Q: The target is a putative hydrolase or acyltransferase from Alphaproteobacteria.

Target sequence: MELSYQDIGEGHPVVILHGLFGAAKNWNSIAKQMARKYRILTVDLRNHGASPWTDTMSYVEMAQDLVEFLDQRGLDKASIVGHSMGGKVAMTMALKSPERVERLVVADIAPVKYPRMAFKSYVEKLQSVDLSTVSRRSEVDPLISDVIESSAVRAFLLGNLQSTKDGLRWMVNLETLGREMDSIGGVPAIRMDAKYDGETLFIDGASSDYIQSSHHQLIRHLFPNVQFHSIADAGHWVHAEKPHDFMAALNDFLP

Starting minibinder: GMSEKFIKKLIEIMKSSIEMFITYVEFLEEQNLPPEEFKKQMKKLWKLVKKSFEEEVEKLIEEQ

The two are predicted to dock like this:
């Protein structure tokens, strides 16, 4: 399939993958700044942003989408930076197609199963809103606050509403995301004998519990050349909460 | 003391090894393998985790 993307700057190619309910546009500021040194390609993963909607979204399928993306750009290799769900896509790509990945950066996710029950409830609530009865994103916010209590989480999710001449529409495939939520939270495609030997960086927010010390043995098994870096005073969205520290880590790590 | 620090690190290695084992079991379960192939993969998994555990414990001992 053809993924929607932005491509800015020149030099070593770096592909950036967003997390669940995200989009390439979440990375615009970081991409603009990093483009002074690198060629930055920010991508909408399947069922997100302006990329195609499909009925399936396993990590193997999404990793294959990225291999095809590189082929379509004439790129033999690129460094891959993935946040959360995008980090699991990046890990899967590095393990299945290591020759296509120059360096791997994984932001605030481990290759383990995470419960997704809250996100299931969020998807159900978002689907319940009759968009034909509203004309602005701000009218939707109070309609979902009984299930989605955090205003920051609501703002993030509602960033997926697009205004059109025919009203509001979702830029995420809520039906497929809801159906595939357990798979999205599940273990990515790993084989016991698969390794990615390239330079690898796992970044976490110091206030996040997504990467724990008990995960490091599995990570070192899959990625023998891994480095771990923790960003002080940052939670799960490390790139949004501490963008300068995140970019400094990337600049120190990428070629 | 040293024995408390050693025990804490040993417990972390045990937790990490168990987490690795569980993660692979969860992955194998999702594959819906035929019983004989599942048994084969479980034997490989046991050998892998046992070797990894032994290597981590040996490193901890050498650090003493």
């Amino acid at each position: 399939m053809e993924l929607s993307y932005q491509d800015i700057g020149e030099g070593h190619p770096v592909v950036i993958l967003h997390g669940l309910f995200g989009a390439a546009k979440n990375w615009n500021s970081i991409a603009k700044q990093m483009a002074r040194k690198y060629r930055i390609l920010t991508v909408d993963l399947r069922n997100h942003g302006a990329s195609p909607w499909t009925d399936t979204m396993s990590y193997v399928e999404m990793a294959q989408d990225l291999v095809e993306f590189l082929d379509q750009r004439g790129l033999d290799k690129a460094s891959i930076v993935g946040h959360s769900m995008g980090g699991k896509v990046a890990m899967t790509m590095a393990l299945k197609s290591p020759e296509r990945v120059e360096r791997l950066v994984v932001a605030d996710i481990a290759p383990v199963k995470y419960p997704r029950m809250a996100f299931k409830s969020y998807v159900e609530k978002l689907q319940s809103v009759d968009l034909s009865t509203v004309s602005r994103r701000s009218e939707v916010d109070p309609l979902i606050s009984d299930v989605i209590e955090s205003s920051a989480v609501r703002a993030f999710l509602l960033g997926n509403l697009q205004s059109t001449k025919d009203g509001l529409r979702w830029m995420v495939n809520l039906e497929t995301l809801g159906r595939e939520m357990d798979s999205i939270g599940g273990v990515p495609a790993i084989r016991m004998d698969a390794k990615y030997d390239g330079e690898t960086l796992f970044i976490d927010g110091a206030s996040s519990d997504y990467i724990q010390s008990s995960h490091h043995q599995l990570i070192r098994h899959l990625f023998p050349n891994v480095q771990f870096h923790s960003i002080a005073d940052a939670g799960h969205w490390v790139h949004a909460e501490k963008p300068h520290d995140f970019m400094a880590a990337l600049n120190d790590f990428l070629p | 003391g040293m024995s408390e620090k050693f025990i804490k690190k040993l417990i972390e290695i045990m937790k990490s090894s168990i987490e690795m084992f569980i993660t692979y079991v969860e992955f194998l379960e999702e594959q819906n393998l035929p019983p004989e192939e599942f048994k084969k993969q479980m034997k490989k998994l046991w050998k892998l985790v046992k070797k990894s555990f032994e290597e981590e414990v040996e490193k901890l001992i050498e650090e003493q």

A: Every structure and outcome here is computed, and none has been confirmed by experiment.

Q: What happens when the binder has asparagine in place of Ser16, valine in place of Lys44 and glutamine in place of Leu48?

A: The candidate comes out far behind in the prediction. Ser16, on the binder's first helix, originally touches the target's Ser214 and Gln217. On its second helix, Lys44 and Leu48 meet the target's Met192, and Leu48 also reaches His221. The candidate cannot be placed reliably, so no single replacement can be blamed.

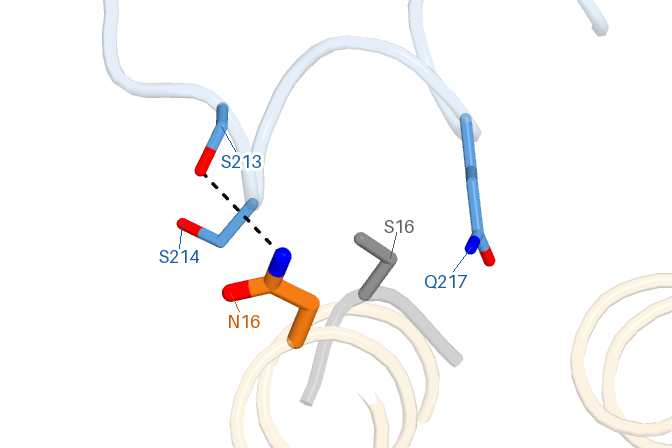
Asparagine in place of binder Ser16 near target Ser213, Ser214 and Gln217, with the old side chain gray, the new orange and target residues blue. Dashes in these pictures mark polar contacts in a single prediction; some don't hold up in repeat predictions, and the text doesn't count them.

Q: And histidine in place of Phe27, with phenylalanine in place of Leu45?

A: A large predicted loss, again without a dependable pose. Phe27 originally lies against the target loop from Val187 to Ile190, and Leu45 against the target's Met192. Histidine may be too polar for that loop, or phenylalanine too bulky for its spot.

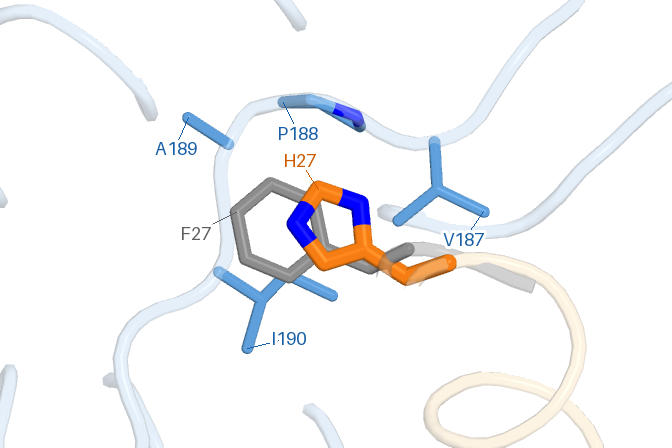
Histidine in place of binder Phe27, beside target Val187, Pro188, Ala189 and Ile190.

Q: What about tyrosine in place of Ile13 and asparagine in place of Gln41?

A: The pair is predicted to destabilize the complex greatly. Ile13 only grazes the target's Gln217, while Gln41 rests on its Met192. The new binding arrangement is too uncertain for contacts to explain the loss.

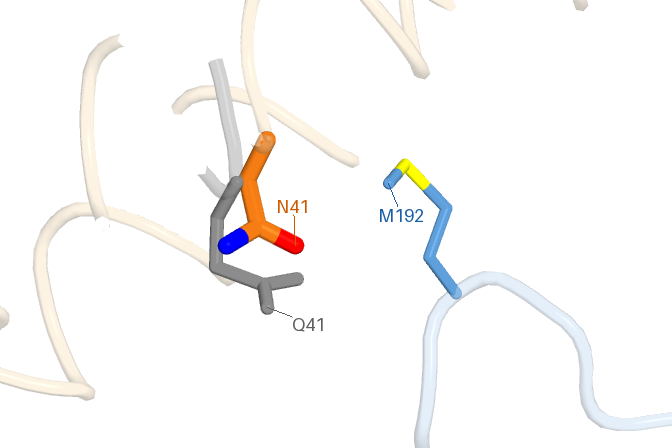
Asparagine in place of binder Gln41, near target Met192.

Q: Leucine in place of Glu19 and glutamate in place of Leu48?

A: The predicted effect is strongly negative. Leu19 keeps glutamate's contact with the target's His215 and adds Ser214. Glu48, however, leaves the target's Met192 and scarcely reaches His221, and the binder's Gln41 also loses Met192. A charge probably suits this greasy patch poorly.

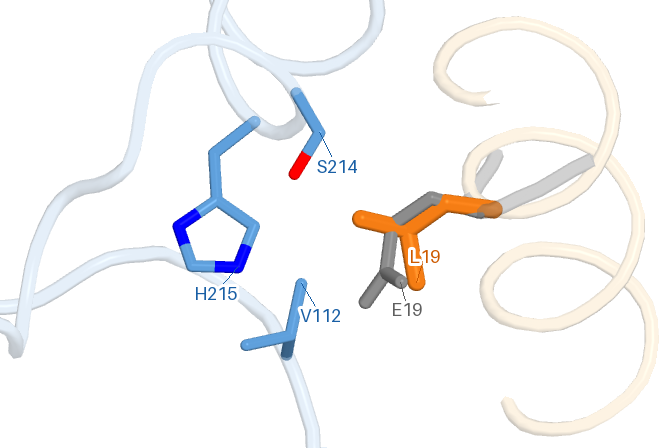
Leucine in place of binder Glu19, with target Val112, Ser214 and His215.

Q: How about tyrosine in place of Ser16, histidine in place of Ser17 and isoleucine in place of Met20?

A: These are predicted to be very damaging. The binder shifts: Tyr16 meets the target's Gln212 and Ser214, His17 trades serine's hydrogen bond with target Gln217 for contact with Ser214, and Ile20 moves from target Leu218 and His221 to His215. The binder's Glu12 also loses its hydrogen bond to target Ser213. Larger residues at 16 and 17 may not fit against the target helix.

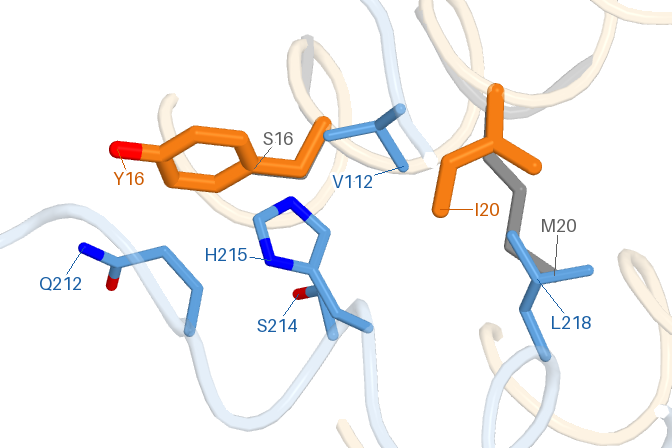
Tyrosine in place of binder Ser16 and isoleucine in place of Met20, with the old binder overlaid on the new pose, near target Gln212, Ser214, His215 and Leu218.

Q: Arginine in place of Met20 and methionine in place of Phe27?

A: This candidate falls well behind in the prediction. Arg20 keeps the target's Leu218 and His221, even hydrogen-bonding to the latter, but Met27 holds only Val187 of the target loop. Losing the ring's broad coverage may outweigh the new bond.

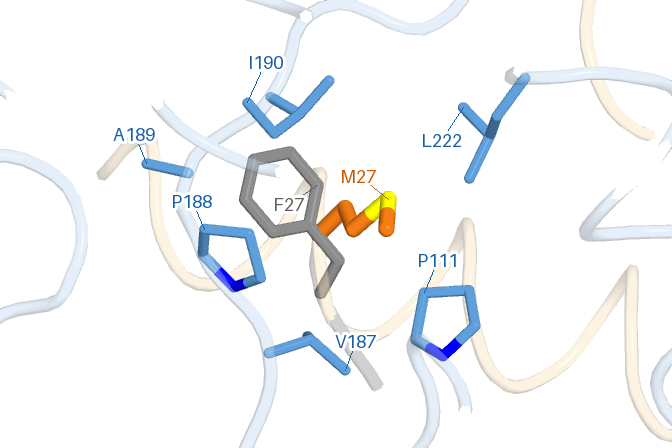
Methionine in place of binder Phe27, with target Val187, Pro188, Ala189 and Ile190.

Q: Glutamine in place of Glu26 and tyrosine in place of Phe27?

A: A predicted gain, and this becomes the parent sequence. Gln26 lies against the target's Lys113, as glutamate does. Tyr27 keeps an aromatic ring on target Val187, Ala189 and Ile190, though Pro188 drops out. That may explain why the change fits, but the contacts do not show why it helps.

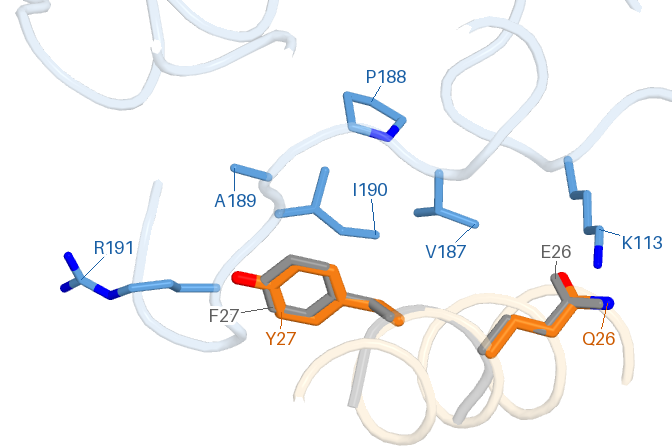
Tyrosine in place of binder Phe27 and glutamine in place of Glu26, with target Lys113 and Val187 through Arg191.

Q: Serine in place of Thr23, alanine in place of Glu30 and methionine in place of Leu48?

A: The prediction puts it far behind the parent sequence. Thr23 spans the target's Val112, Val187 and Leu218, whereas serine, one methyl group smaller, keeps only Leu218. Met48 preserves leucine's contacts, and Ala30 exchanges a faint touch on target Val187 for packing on Ala189. The missing methyl is a plausible cause.

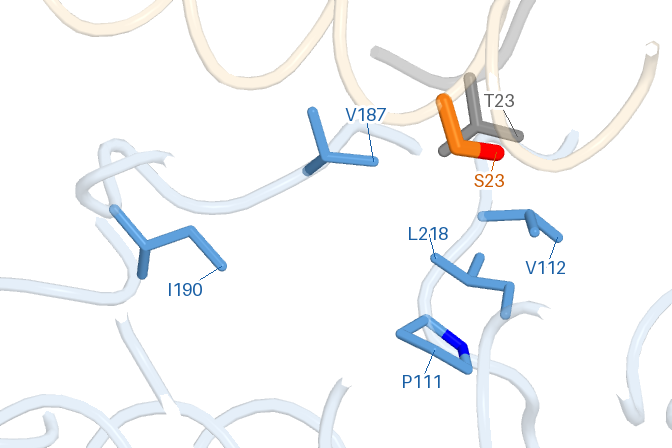
Serine in place of binder Thr23, among target Val112, Val187 and Leu218.

Q: Phenylalanine in place of Ile13, tryptophan in place of Tyr27 and lysine in place of Glu56?

A: Together they are predicted to destabilize the complex severely. Phe13 gains packing on the target's Gln217, and Trp27 swaps target Ala189 for Arg191 and hydrogen-bonds to the Ile190 backbone. But Glu56's salt bridge with target Arg220 disappears, and lysine finds no lasting partner. Reversing that charge probably contributes.

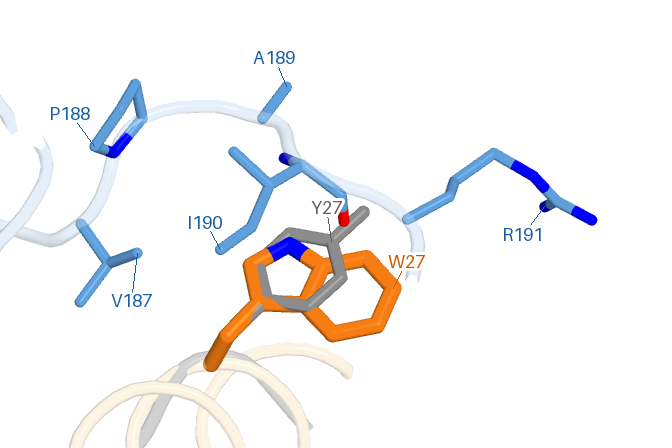
Tryptophan in place of binder Tyr27, beside target Val187 through Arg191.

Q: Leucine in place of Met20 and leucine in place of Tyr24?

A: The predicted loss is large. Tyr24 bridges the target's loop and helix, touching Ile190, Met192, Leu218 and His221, while leucine keeps only Met192 and Leu218. Leu20 also gives up target His221, gaining Gln217. Both side chains seem to lack the reach of the originals.

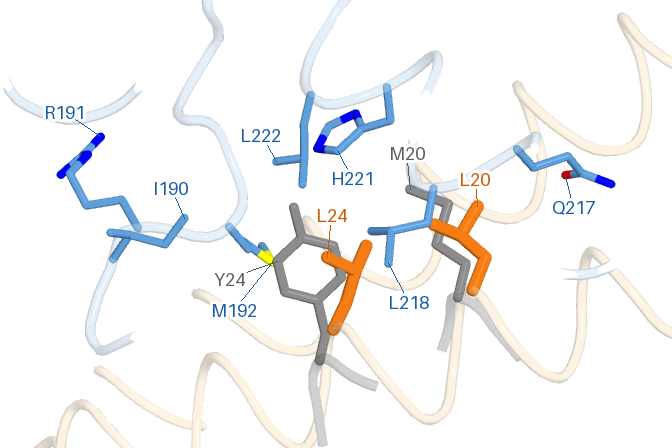
Leucine in place of binder Tyr24 and of Met20, with target Ile190, Met192, Gln217, Leu218 and His221.

Q: Valine in place of Ile13, with leucine in place of Met20?

A: The predicted effect is negative. Leu20 retains the target's Leu218 but loses His221. A backbone hydrogen bond to target Gln217 appears at Val13, while one from the binder's Ser17 disappears. Methionine's longer, flexible chain may fit better at 20.

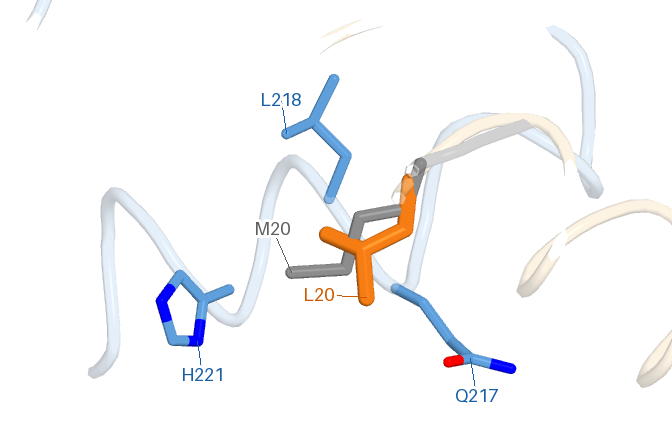
Leucine in place of binder Met20, with target Gln217, Leu218 and His221.

Q: Valine in place of Ile13, valine in place of Glu19 and alanine in place of Glu30?

A: This set is predicted to be advantageous, and all three replacements enter the parent sequence. Val13, like isoleucine, just brushes the target's Gln217. Val19 rests on target Ser214, giving up glutamate's hydrogen bond to it and contact with His215, and Ala30 has no steady contact. The contacts leave the gain unexplained, though shedding two negative charges at the rim might help.

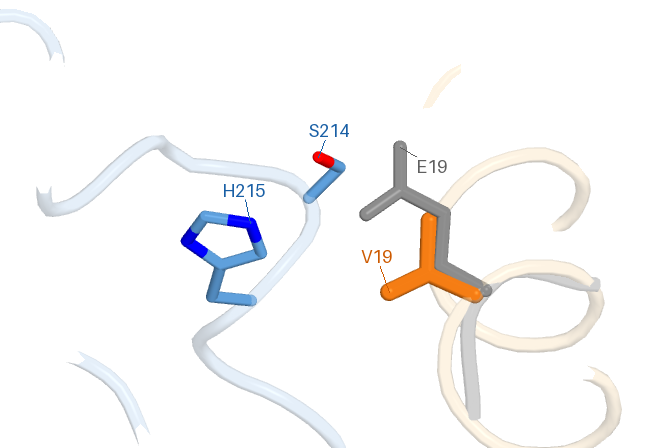
Valine in place of binder Glu19, beside target Ser214 and His215.

Q: Serine in place of Thr23, methionine in place of Tyr27 and asparagine in place of Ser52?

A: It comes out behind in the prediction. Ser23 keeps only the target's Leu218. Met27 keeps only target Val187, where tyrosine in this parent sequence covers Val187 through Ile190. Asn52 preserves serine's hydrogen bond to target Gln217, but the binder's Ser17 loses its bonds there. Thinner packing on the loops is a likely factor.

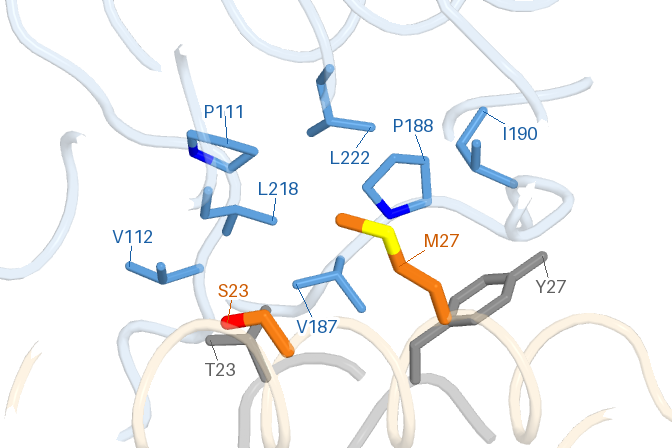
Methionine in place of binder Tyr27 and serine in place of Thr23, with target Val112, Val187, Pro188, Ile190 and Leu218.

Q: Leucine in place of Met20 and methionine in place of Tyr27?

A: These are predicted to destabilize the complex. Here Leu20 keeps both target Leu218 and His221, so losing His221 cannot explain every setback involving it. Met27 holds target Val187 and Ile190 but not Pro188 or Ala189, and the binder's Thr23 slips off target Val112 and Val187.

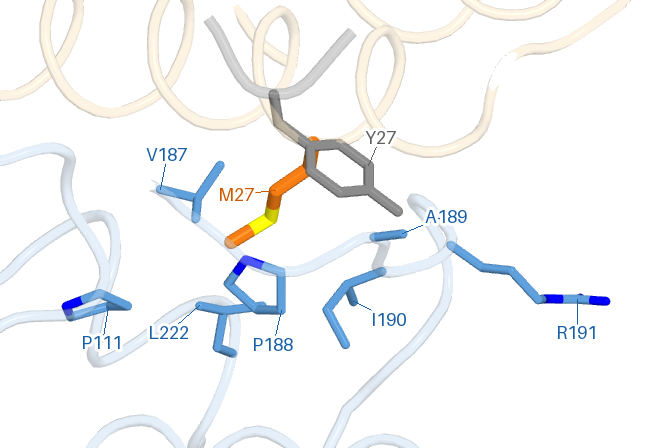
Methionine in place of binder Tyr27, with target Val187 through Arg191.

Q: Serine in place of Thr23 and methionine in place of Tyr27, by themselves?

A: A predicted loss. Ser23 only skims threonine's partners, and Met27 touches just the target's Val187. Since Ser52 is unchanged, the earlier asparagine is not needed for this pair to lose ground.

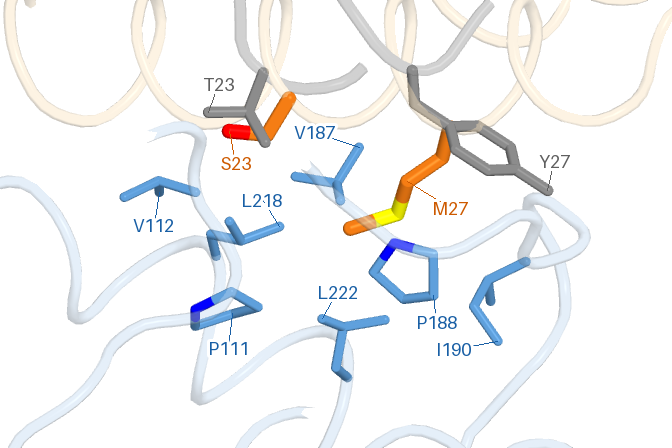
Methionine in place of binder Tyr27 and serine in place of Thr23, with target Pro111, Val112, Val187 and Leu218.

Q: Serine in place of Thr23 and leucine in place of Tyr24?

A: The combination is predicted to be damaging. Ser23 makes only faint contact with the target's Val112 and Leu218. Leu24 keeps target Leu218 and His221 but releases Ile190 and Met192, and the binder's Gln41 and Lys44 also leave Met192. Smaller side chains seem to loosen the centre of the interface.

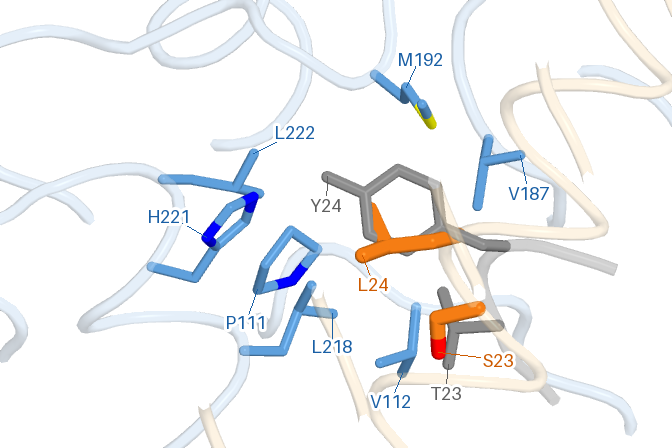
Leucine in place of binder Tyr24 and serine in place of Thr23, with target Val112, Met192, Leu218 and His221.

Q: Which design is best overall?

A: The one carrying Val13, Val19, Gln26, Tyr27 and Ala30. It comes out far ahead of the start in the prediction, with a confidently modelled interface.

Final sequence: GMSEKFIKKLIEVMKSSIVMFITYVQYLEAQNLPPEEFKKQMKKLWKLVKKSFEEEVEKLIEEQ

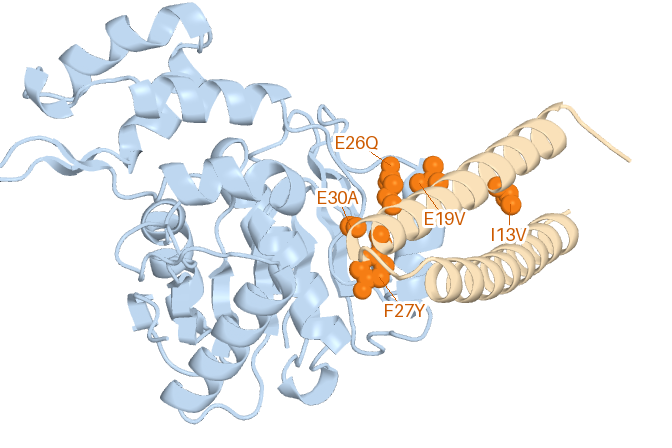
The final complex, with the target pale blue, the binder pale orange and side chains that differ from the start as orange spheres.

Q: What does this target want from a binder?

A: The predictions favor a closely packed, largely nonpolar centre. That means methionine at binder position 20 against target Leu218 and His221, threonine at 23 reaching target Val112 and Val187, and tyrosine at 24 linking the target's loop and helix. An aromatic ring at 27, tyrosine in the best design, covers target Val187 through Ile190, while Gln41, Lys44, Leu45 and Leu48 surround target Met192.

Around this centre, they favor small serines at 16, 17 and 52 near target Gln217, Glu12 bonding to target Ser213, and Glu56 paired with target Arg220. Neutral residues suit 19, 26 and 30.

They disfavor shrinking 23 or 24, replacing Met20, methionine at 27, bulk at 16 and 17, polar residues at 48 and a positive charge at 56. Every candidate combines replacements, so these individual preferences remain inferences.